Substitutions in a minibinder directed at a hydrolase

The target is a hydrolase, possibly one domain of a larger protein. Its site comprises an exposed β-strand near the N-terminus and the helices and loops around it.

Target sequence: MPNRMYIEESGDGVPVVCLHTAGSDSRQYRHMQTDDEVLSRFRVLAFDLPWHGKSLPPDRWWRREYLLTSELYIASVMAVIDALDLEQPIVVGCSMAGSLVLELALTHGDRIGGVIGFSGAAKVEGRFDDWSLKPDINSNQAVPSWTYGLMAPQSPEPARREVWWTYAQGGPGVYRGDTYYYSNGMDLRGREREIDTARCPVYLFAGEYDYACSPEETEATIAAIPGARGGVMRGIGHFPVAENYPLCKTYLWPALLDLADRRAGNGIA

Starting 80-residue minibinder: MKFKLKALNEEEVAQAIINIYSPMLQKLYRDLEAADDDEEEKVEADIRELKAPQAKEIEEDKGMKRYELEVDFEADDDDN

Predicted starting complex, target first:
Amino acid sequence: MPNRMYIEESGDGVPVVCLHTAGSDSRQYRHMQTDDEVLSRFRVLAFDLPWHGKSLPPDRWWRREYLLTSELYIASVMAVIDALDLEQPIVVGCSMAGSLVLELALTHGDRIGGVIGFSGAAKVEGRFDDWSLKPDINSNQAVPSWTYGLMAPQSPEPARREVWWTYAQGGPGVYRGDTYYYSNGMDLRGREREIDTARCPVYLFAGEYDYACSPEETEATIAAIPGARGGVMRGIGHFPVAENYPLCKTYLWPALLDLADRRAGNGIA
Amino acid sequence: MKFKLKALNEEEVAQAIINIYSPMLQKLYRDLEAADDDEEEKVEADIRELKAPQAKEIEEDKGMKRYELEVDFEADDDDN
Repeated sequence: MPNRMYIEESGDGVPVVCLHTAGSDSRQYRHMQTDDEVLSRFRVLAFDLPWHGKSLPPDRWWRREYLLTSELYIASVMAVIDALDLEQPIVVGCSMAGSLVLELALTHGDRIGGVIGFSGAAKVEGRFDDWSLKPDINSNQAVPSWTYGLMAPQSPEPARREVWWTYAQGGPGVYRGDTYYYSNGMDLRGREREIDTARCPVYLFAGEYDYACSPEETEATIAAIPGARGGVMRGIGHFPVAENYPLCKTYLWPALLDLADRRAGNGIA
Repeated sequence: MKFKLKALNEEEVAQAIINIYSPMLQKLYRDLEAADDDEEEKVEADIRELKAPQAKEIEEDKGMKRYELEVDFEADDDDN
């Protein structure tokens, strides 16, 4: 049976593909997708991975184990790019997707106009565990409670509740399956120098309050990738674009403009 | 890899919003088929509660373009 993915887009201009975090969905980019300043220059696309959000899971999903692999994740992103005929899109990702964009830059840098990762690193340890599948744990409450604790206390309460609410709607086993990629499915250590940042520029940011992917892990990754840019964002946690979009934008917007300029300099409108 | 892209109208978007709960709804509908009279009312209440947030999300629709992408990755070993 084919997989089905829900896709939404807004705005016009340089294509930007936005990748949601483990166990969540494309709604995490709602603030960006309604920002008229961004939409006046960028065509902002977000999609739900198979099994996530508005993307219908397979028939009899309860008889199947969902595990996100590099192969499945990259194939999903490239399917969106190919189906919508996107030329050299910018790819933005957070958490597991903040690491996935590095893998895209490594393996598909000739197809990607540049990447912006949040809360990702070349390797993140310890995120894959069966706790959310245990029969006596209500994952619709446990997963959002867990992820709520990854946000900065300064982030606006309404935005933090939106992140919580989206996680409360996740299907059983989906969060766990995503964390397989994040901690067990990918490891770019030793290959960081192979990323050609002249062809596919790289921005990587960490939230100051993020203890799921620490600022130290992100800074070490930046240092290991020649030509990568970014740093630590003050006052933000693990979900920058969703938990505090106005503050996140102060880092995101200059990166988007830089990548758009570089893309135009290569003759790509 | 084979894919098929379809633009979604408002009715199809409303159905896609319901898909957010698809794994939980499928489980609850199976529980409903198995329920006796006492269990049936509780399962029906759970279904109603789960669907209520979707009505609110439908109202949040703005001028976005929406699509469904159907993809056959050929790596799906569950296709016998």

All structures and changes in binding described here are computed, and none is measured. Initially, the binder's second strand pairs through its backbone with target Asn3, Met5, Ile7 and Glu9, while its first helix lies against target Lys54 and Gln169. Each design is compared with its parent, the best design so far.

Against the target, p.Tyr67Leu + p.Glu70Leu makes for an essentially unchanged binder in the prediction. Binder Leu67 keeps the backbone pairing with target Ile7 but gives up tyrosine's hydrogen bond to target Glu9 and its contact with target Leu84. Binder Leu70 touches target Arg4 where glutamate forms a salt bridge. Neither polar interaction appears essential here, and the parent is retained.

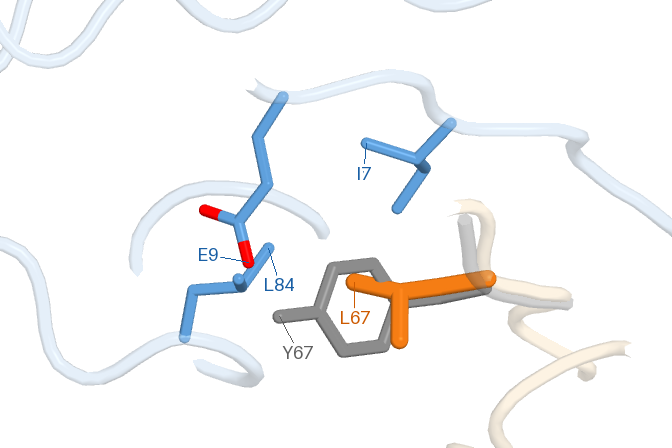
Binder p.Tyr67Leu is shown with target Ile7, Glu9 and Leu84, with the old side chain gray, the new one orange and target residues blue. Only one of the repeated predictions is pictured each time, with dashes for its possible hydrogen bonds; the discussion ignores those that don't recur across predictions.

Built from the parent, p.Met64Tyr + p.Val71Tyr is predicted to be the stronger binder. Binder Val71 offers only backbone pairing with target Asn3, whereas Tyr71 also lies against target Met5, Ser76 and Ala79 and hydrogen-bonds to that serine. Binder Tyr64 only grazes the target, where methionine rests on target Glu8 and Gln33. The contacts point toward position 71, but the effects are not separated. Both substitutions are carried forward.

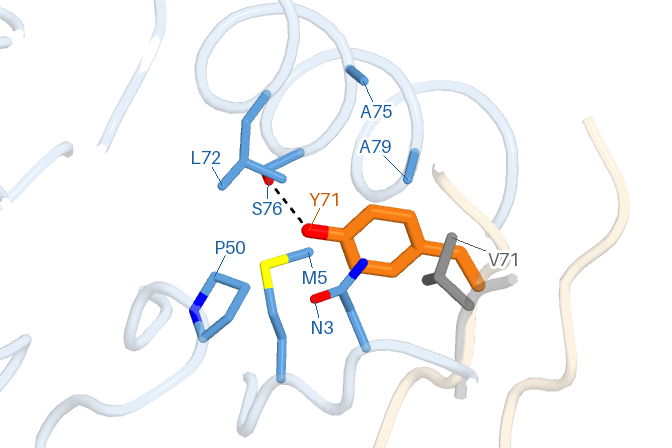
Binder p.Val71Tyr is shown with target Asn3, Met5, Ser76 and Ala79.

For p.Tyr71His + p.Asn80Asp, the model expects binding to fall. Binder His71 preserves tyrosine's contacts, including the hydrogen bond to target Ser76, and the binder's terminal residue 80 has no lasting contact in either form. The contacts do not explain the decline.

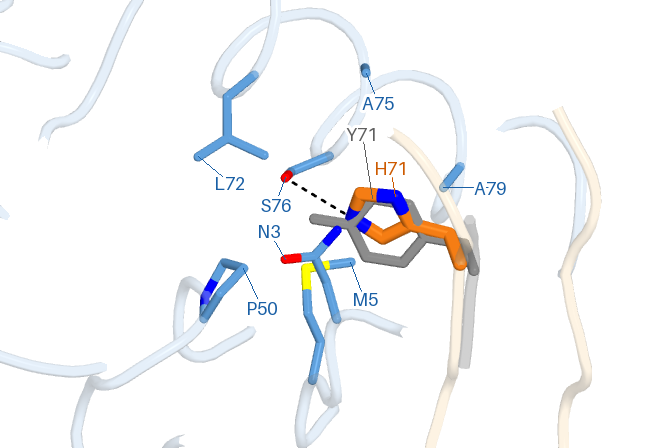
Binder p.Tyr71His is shown with target Asn3, Met5, Ala75 and Ser76.

The pair p.Arg66Ile + p.Tyr71Lys makes for a far worse predicted binder. No reliable placement on the target emerges, so the new contacts are unknown. Isoleucine cannot reproduce binder Arg66's hydrogen bond to target Tyr6, and lysine would bring a charge beside target Met5 and Ala79. Either could contribute.

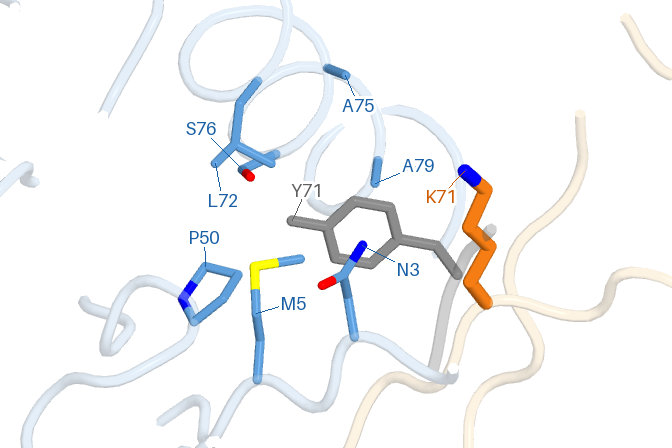
Binder p.Tyr71Lys is shown with target Met5, Ser76 and Ala79.

The p.Tyr64Ile variant is modelled as a weaker binder than the parent. In this binder loop, isoleucine rests on target Glu8, replacing tyrosine's glancing contacts with target Glu9, Ser10, Gln33 and Thr34. Tyrosine is preferred here, though such light contacts do not show why.

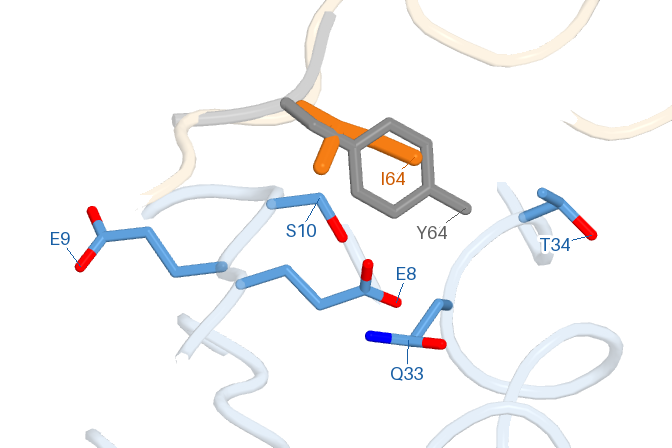
Binder p.Tyr64Ile is shown with target Glu8, Ser10, Gln33 and Thr34.

With p.Leu8Phe + p.Leu69Met, binding is expected to fall sharply, and the complex cannot be modelled with confidence. In the parent, binder Leu8 reaches from a loop to target Tyr6, and binder Leu69 sits among target Ile7, Ala79, Val80 and Ala83. Both replacements remain hydrophobic, which suggests that shape matters at one or both positions.

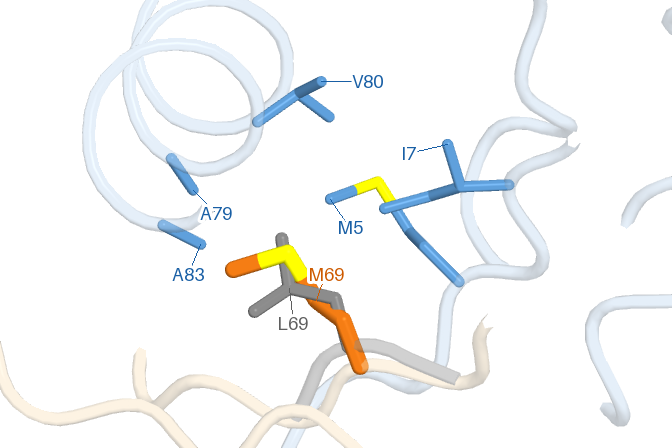
Binder p.Leu69Met is shown with target Met5, Ile7, Ala79, Val80 and Ala83.

Against the target, p.Leu69Phe + p.Tyr71Leu is predicted to make a much poorer binder. Its position on the target is uncertain. Phenylalanine may crowd the hydrophobic patch around target Ile7 and Val80, while leucine at binder position 71 lacks the ring and hydroxyl that tyrosine presents to target Met5 and Ser76.

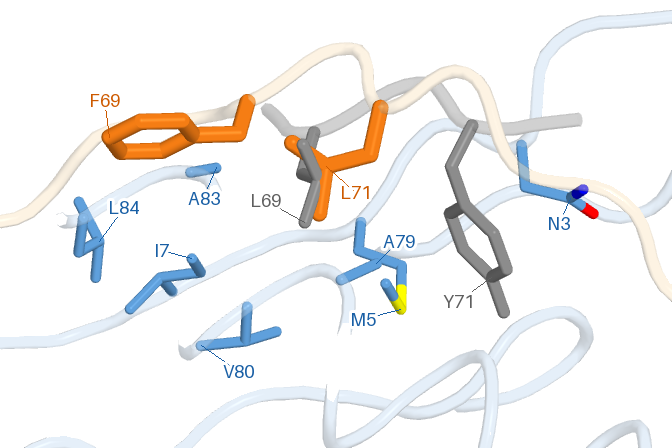
Binder p.Leu69Phe + p.Tyr71Leu is shown with target Met5, Ile7, Ala79 and Val80.

Made from the same parent, p.Arg66Asn + p.Tyr71Glu is by far the weaker binder in the prediction, with no dependable bound arrangement. Asparagine may be too short to replace arginine against target Tyr6, and glutamate may pay a desolvation cost beside target Met5 and Ala79.

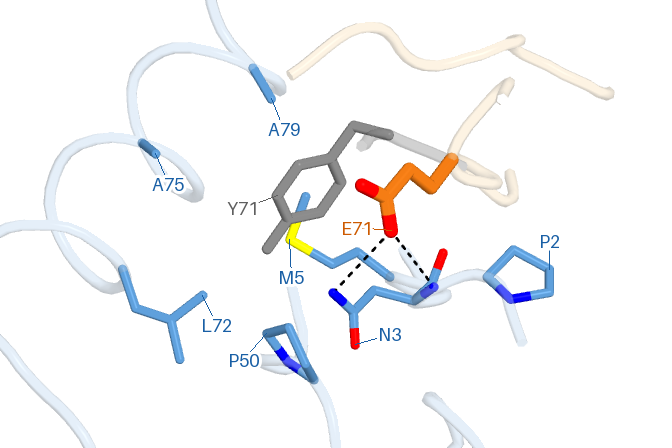
Binder p.Tyr71Glu is shown with target Asn3, Met5, Leu72 and Ala79.

For p.Phe3Leu + p.Tyr71Val, the model expects a steep drop in binding and cannot place the binder reliably. The design removes the ring of binder Phe3, which extends from the first strand to target Asp82 and Ala83, and that of binder Tyr71. Both lie on the same target helix, so their joint loss may loosen that side of the interface.

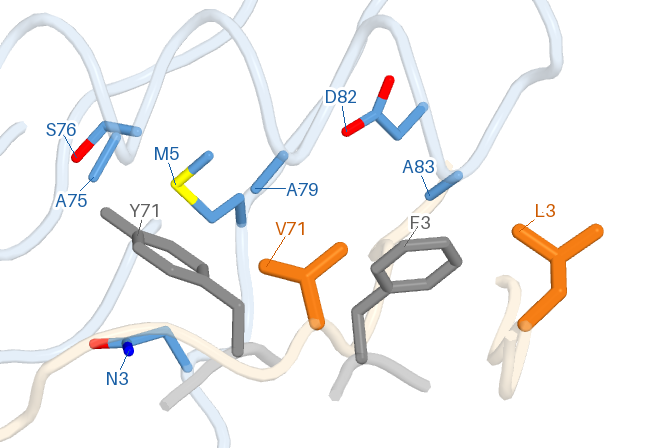
Binder p.Phe3Leu + p.Tyr71Val is shown with target Ser76, Ala79, Asp82 and Ala83.

On its own, p.Pro53Leu makes for a far better predicted binder. Proline in the binder's second helix touches target Trp165, while leucine reaches both that residue and target Glu162. Binder Leu28 and Asp46 also meet the tryptophan, and binder Tyr21 gains a hydrogen bond to target Arg27. Proline lacks the amide hydrogen needed for helical hydrogen bonding, so leucine probably steadies the helix as well as adding nonpolar surface. This design becomes the parent.

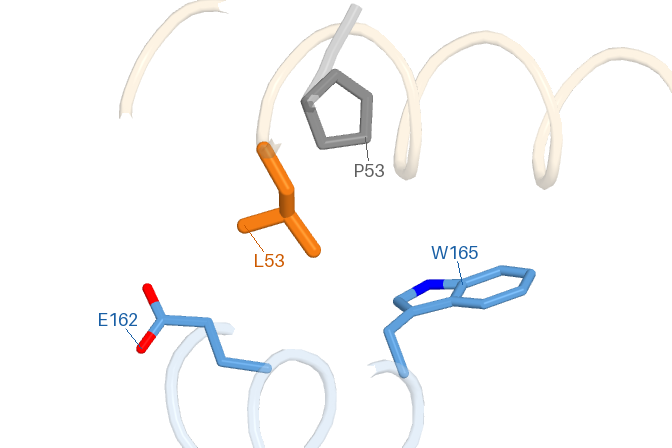
Binder p.Pro53Leu is shown with target Glu162 and Trp165.

Built from this parent, p.Glu60Asp + p.Tyr71Val is computed to bind much more weakly. Binder Glu60, in the second helix, forms a salt bridge with target Arg30 and touches target Thr34. Aspartate holds neither contact, presumably because it is a methylene shorter. Binder Val71 keeps its backbone pairing and touches target Ala79 but lacks the bond to target Ser76, and the binder shifts on the target.

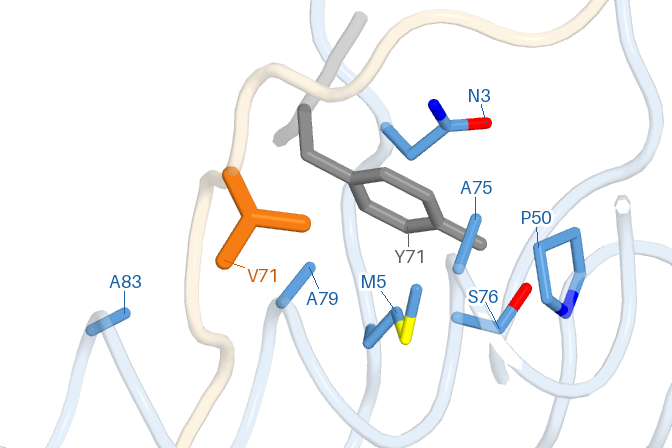
Binder p.Tyr71Val is shown with target Asn3, Met5, Ser76 and Ala79.

For p.Ile20His + p.Arg66His, the model expects binding to rise. In the first helix, binder His20 keeps isoleucine's contacts with target Gly53 and Lys54, reaches target Arg27, and adds a hydrogen bond to the lysine and a backbone-mediated one to target Gln169. Binder His66 stays against target Tyr6 and Glu8, losing arginine's hydrogen bond and salt bridge to them but removing a positive charge near target Arg30. Better polar pairing, less repulsion or both may account for the gain. Both substitutions are kept.

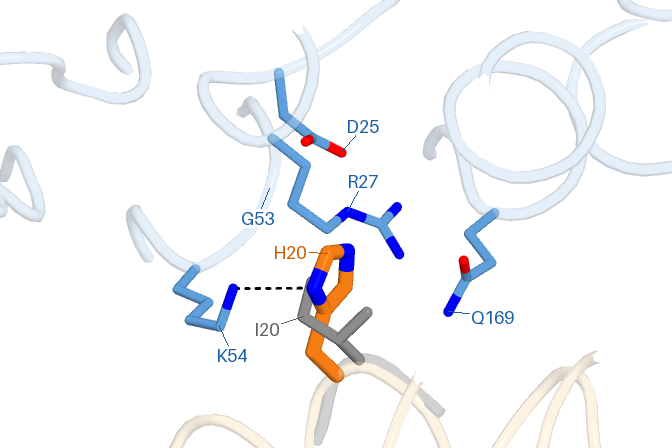
Binder p.Ile20His is shown with target Arg27, Gly53, Lys54 and Gln169.

Against the target, p.Tyr21Phe + p.Tyr67Gln makes for a worse binder in the model. Binder Phe21 still touches target Gln169 but has no hydroxyl to bond with target Arg27. Binder Gln67 retains the strand pairing and the hydrogen bond to target Glu9 but loses the ring's packing against target Ile7, Glu9 and Leu84. Either loss could be responsible.

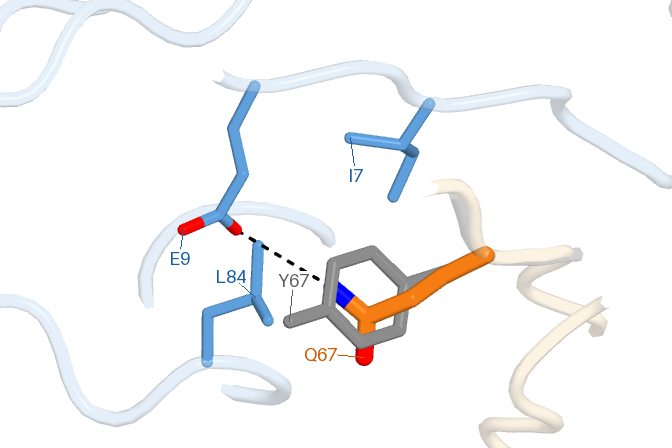
Binder p.Tyr67Gln is shown with target Ile7, Glu9 and Leu84.

Rebuilt from the current parent, the p.Tyr64Ile variant is predicted to be neither stronger nor weaker. Binder Tyr64 now contacts target Glu8, Ser10 and Arg30 and bonds to the backbone of target Gln33, while isoleucine keeps only target Glu8 and Arg30. The earlier penalty is absent, perhaps because the interface is better supported elsewhere. Tyrosine stays.

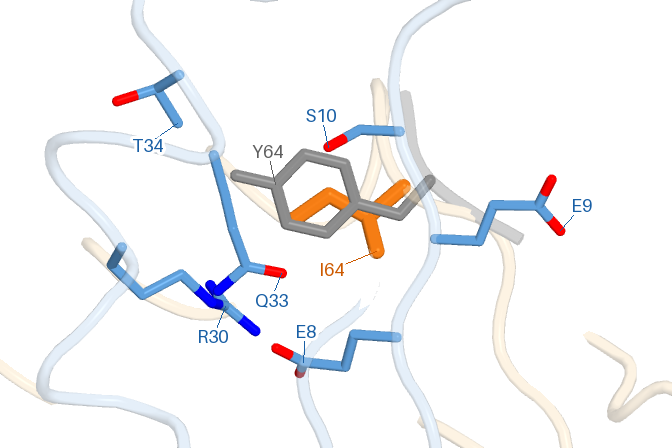
Binder p.Tyr64Ile is shown with target Glu8, Ser10, Arg30 and Gln33.

For p.Tyr71Val alone, binding is expected to hold. Valine loses target Met5 and Ser76, but binder Leu69 and Phe73 respectively pick them up, which may compensate. This suggests that p.Phe3Leu and p.Glu60Asp contribute to the large losses seen when each accompanies valine, although those designs have different parents. The parent is unchanged.

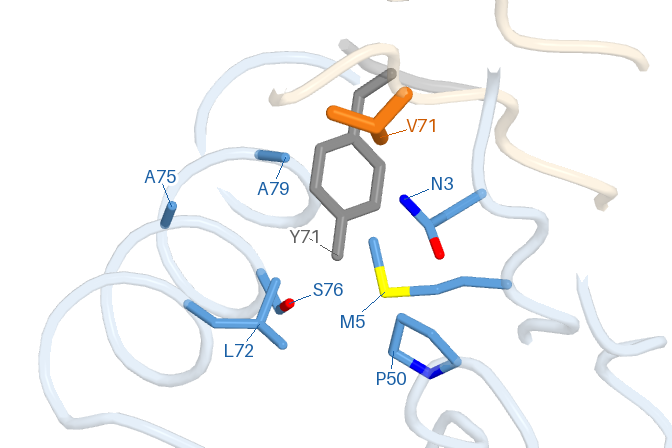
Binder p.Tyr71Val is shown with target Met5, Leu72, Ser76 and Ala79.

The pair p.Val13Leu + p.Glu49Asp makes for about the same predicted binding. In the first helix, binder Leu13 settles against target Tyr6, which valine only brushes. In the second, binder Asp49 loses glutamate's packing against target Arg161 but keeps the salt bridge to it and the hydrogen bond to target Trp165, so the shorter acid appears adequate. Neither substitution is kept.

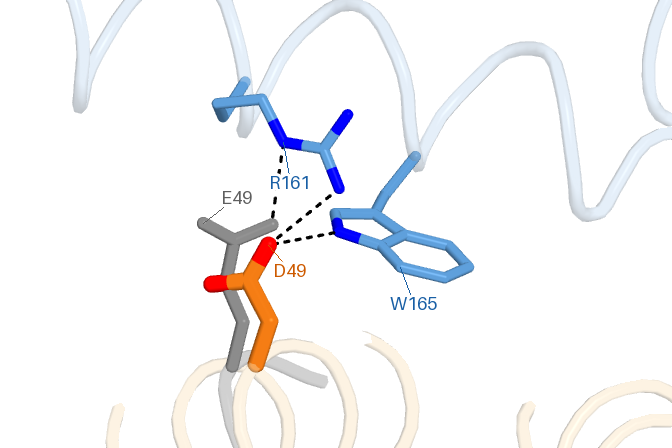
Binder p.Glu49Asp is shown with target Arg161 and Trp165.

The best design overall is p.Ile20His + p.Pro53Leu + p.Met64Tyr + p.Arg66His + p.Val71Tyr. It is predicted to bind far better than the start, with a confidently modelled interface.

Final sequence: MKFKLKALNEEEVAQAIINHYSPMLQKLYRDLEAADDDEEEKVEADIRELKALQAKEIEEDKGYKHYELEYDFEADDDDN

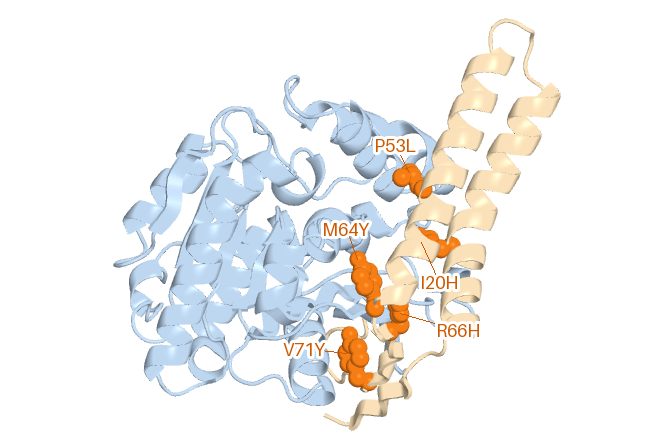
The final complex is shown with the target pale blue, the binder pale orange and side chains that differ from the start as orange spheres.

The predictions favor a binder strand that pairs with the target's exposed strand through binder positions 65, 67, 69 and 71, with binder Leu69 and Phe3 covering the adjacent helix. They also favor a proline-free second helix presenting Leu53 to target Trp165, the largest gain from a single substitution. Paired changes suggest a long acid at binder position 60 for target Arg30, either acid at position 49 for target Arg161, hydrogen-bonding rings at positions 20 and 21, a largely neutral histidine at 66 and nonpolar bulk at 67.

Tyrosine suits binder positions 64 and 71, although isoleucine and valine, respectively, are each tolerated in the final background. With the caution that these too come from paired changes, the predictions argue against a charge at binder position 71, a larger or differently shaped residue at 69, loss of the ring at 3 and a shortened acid at 60.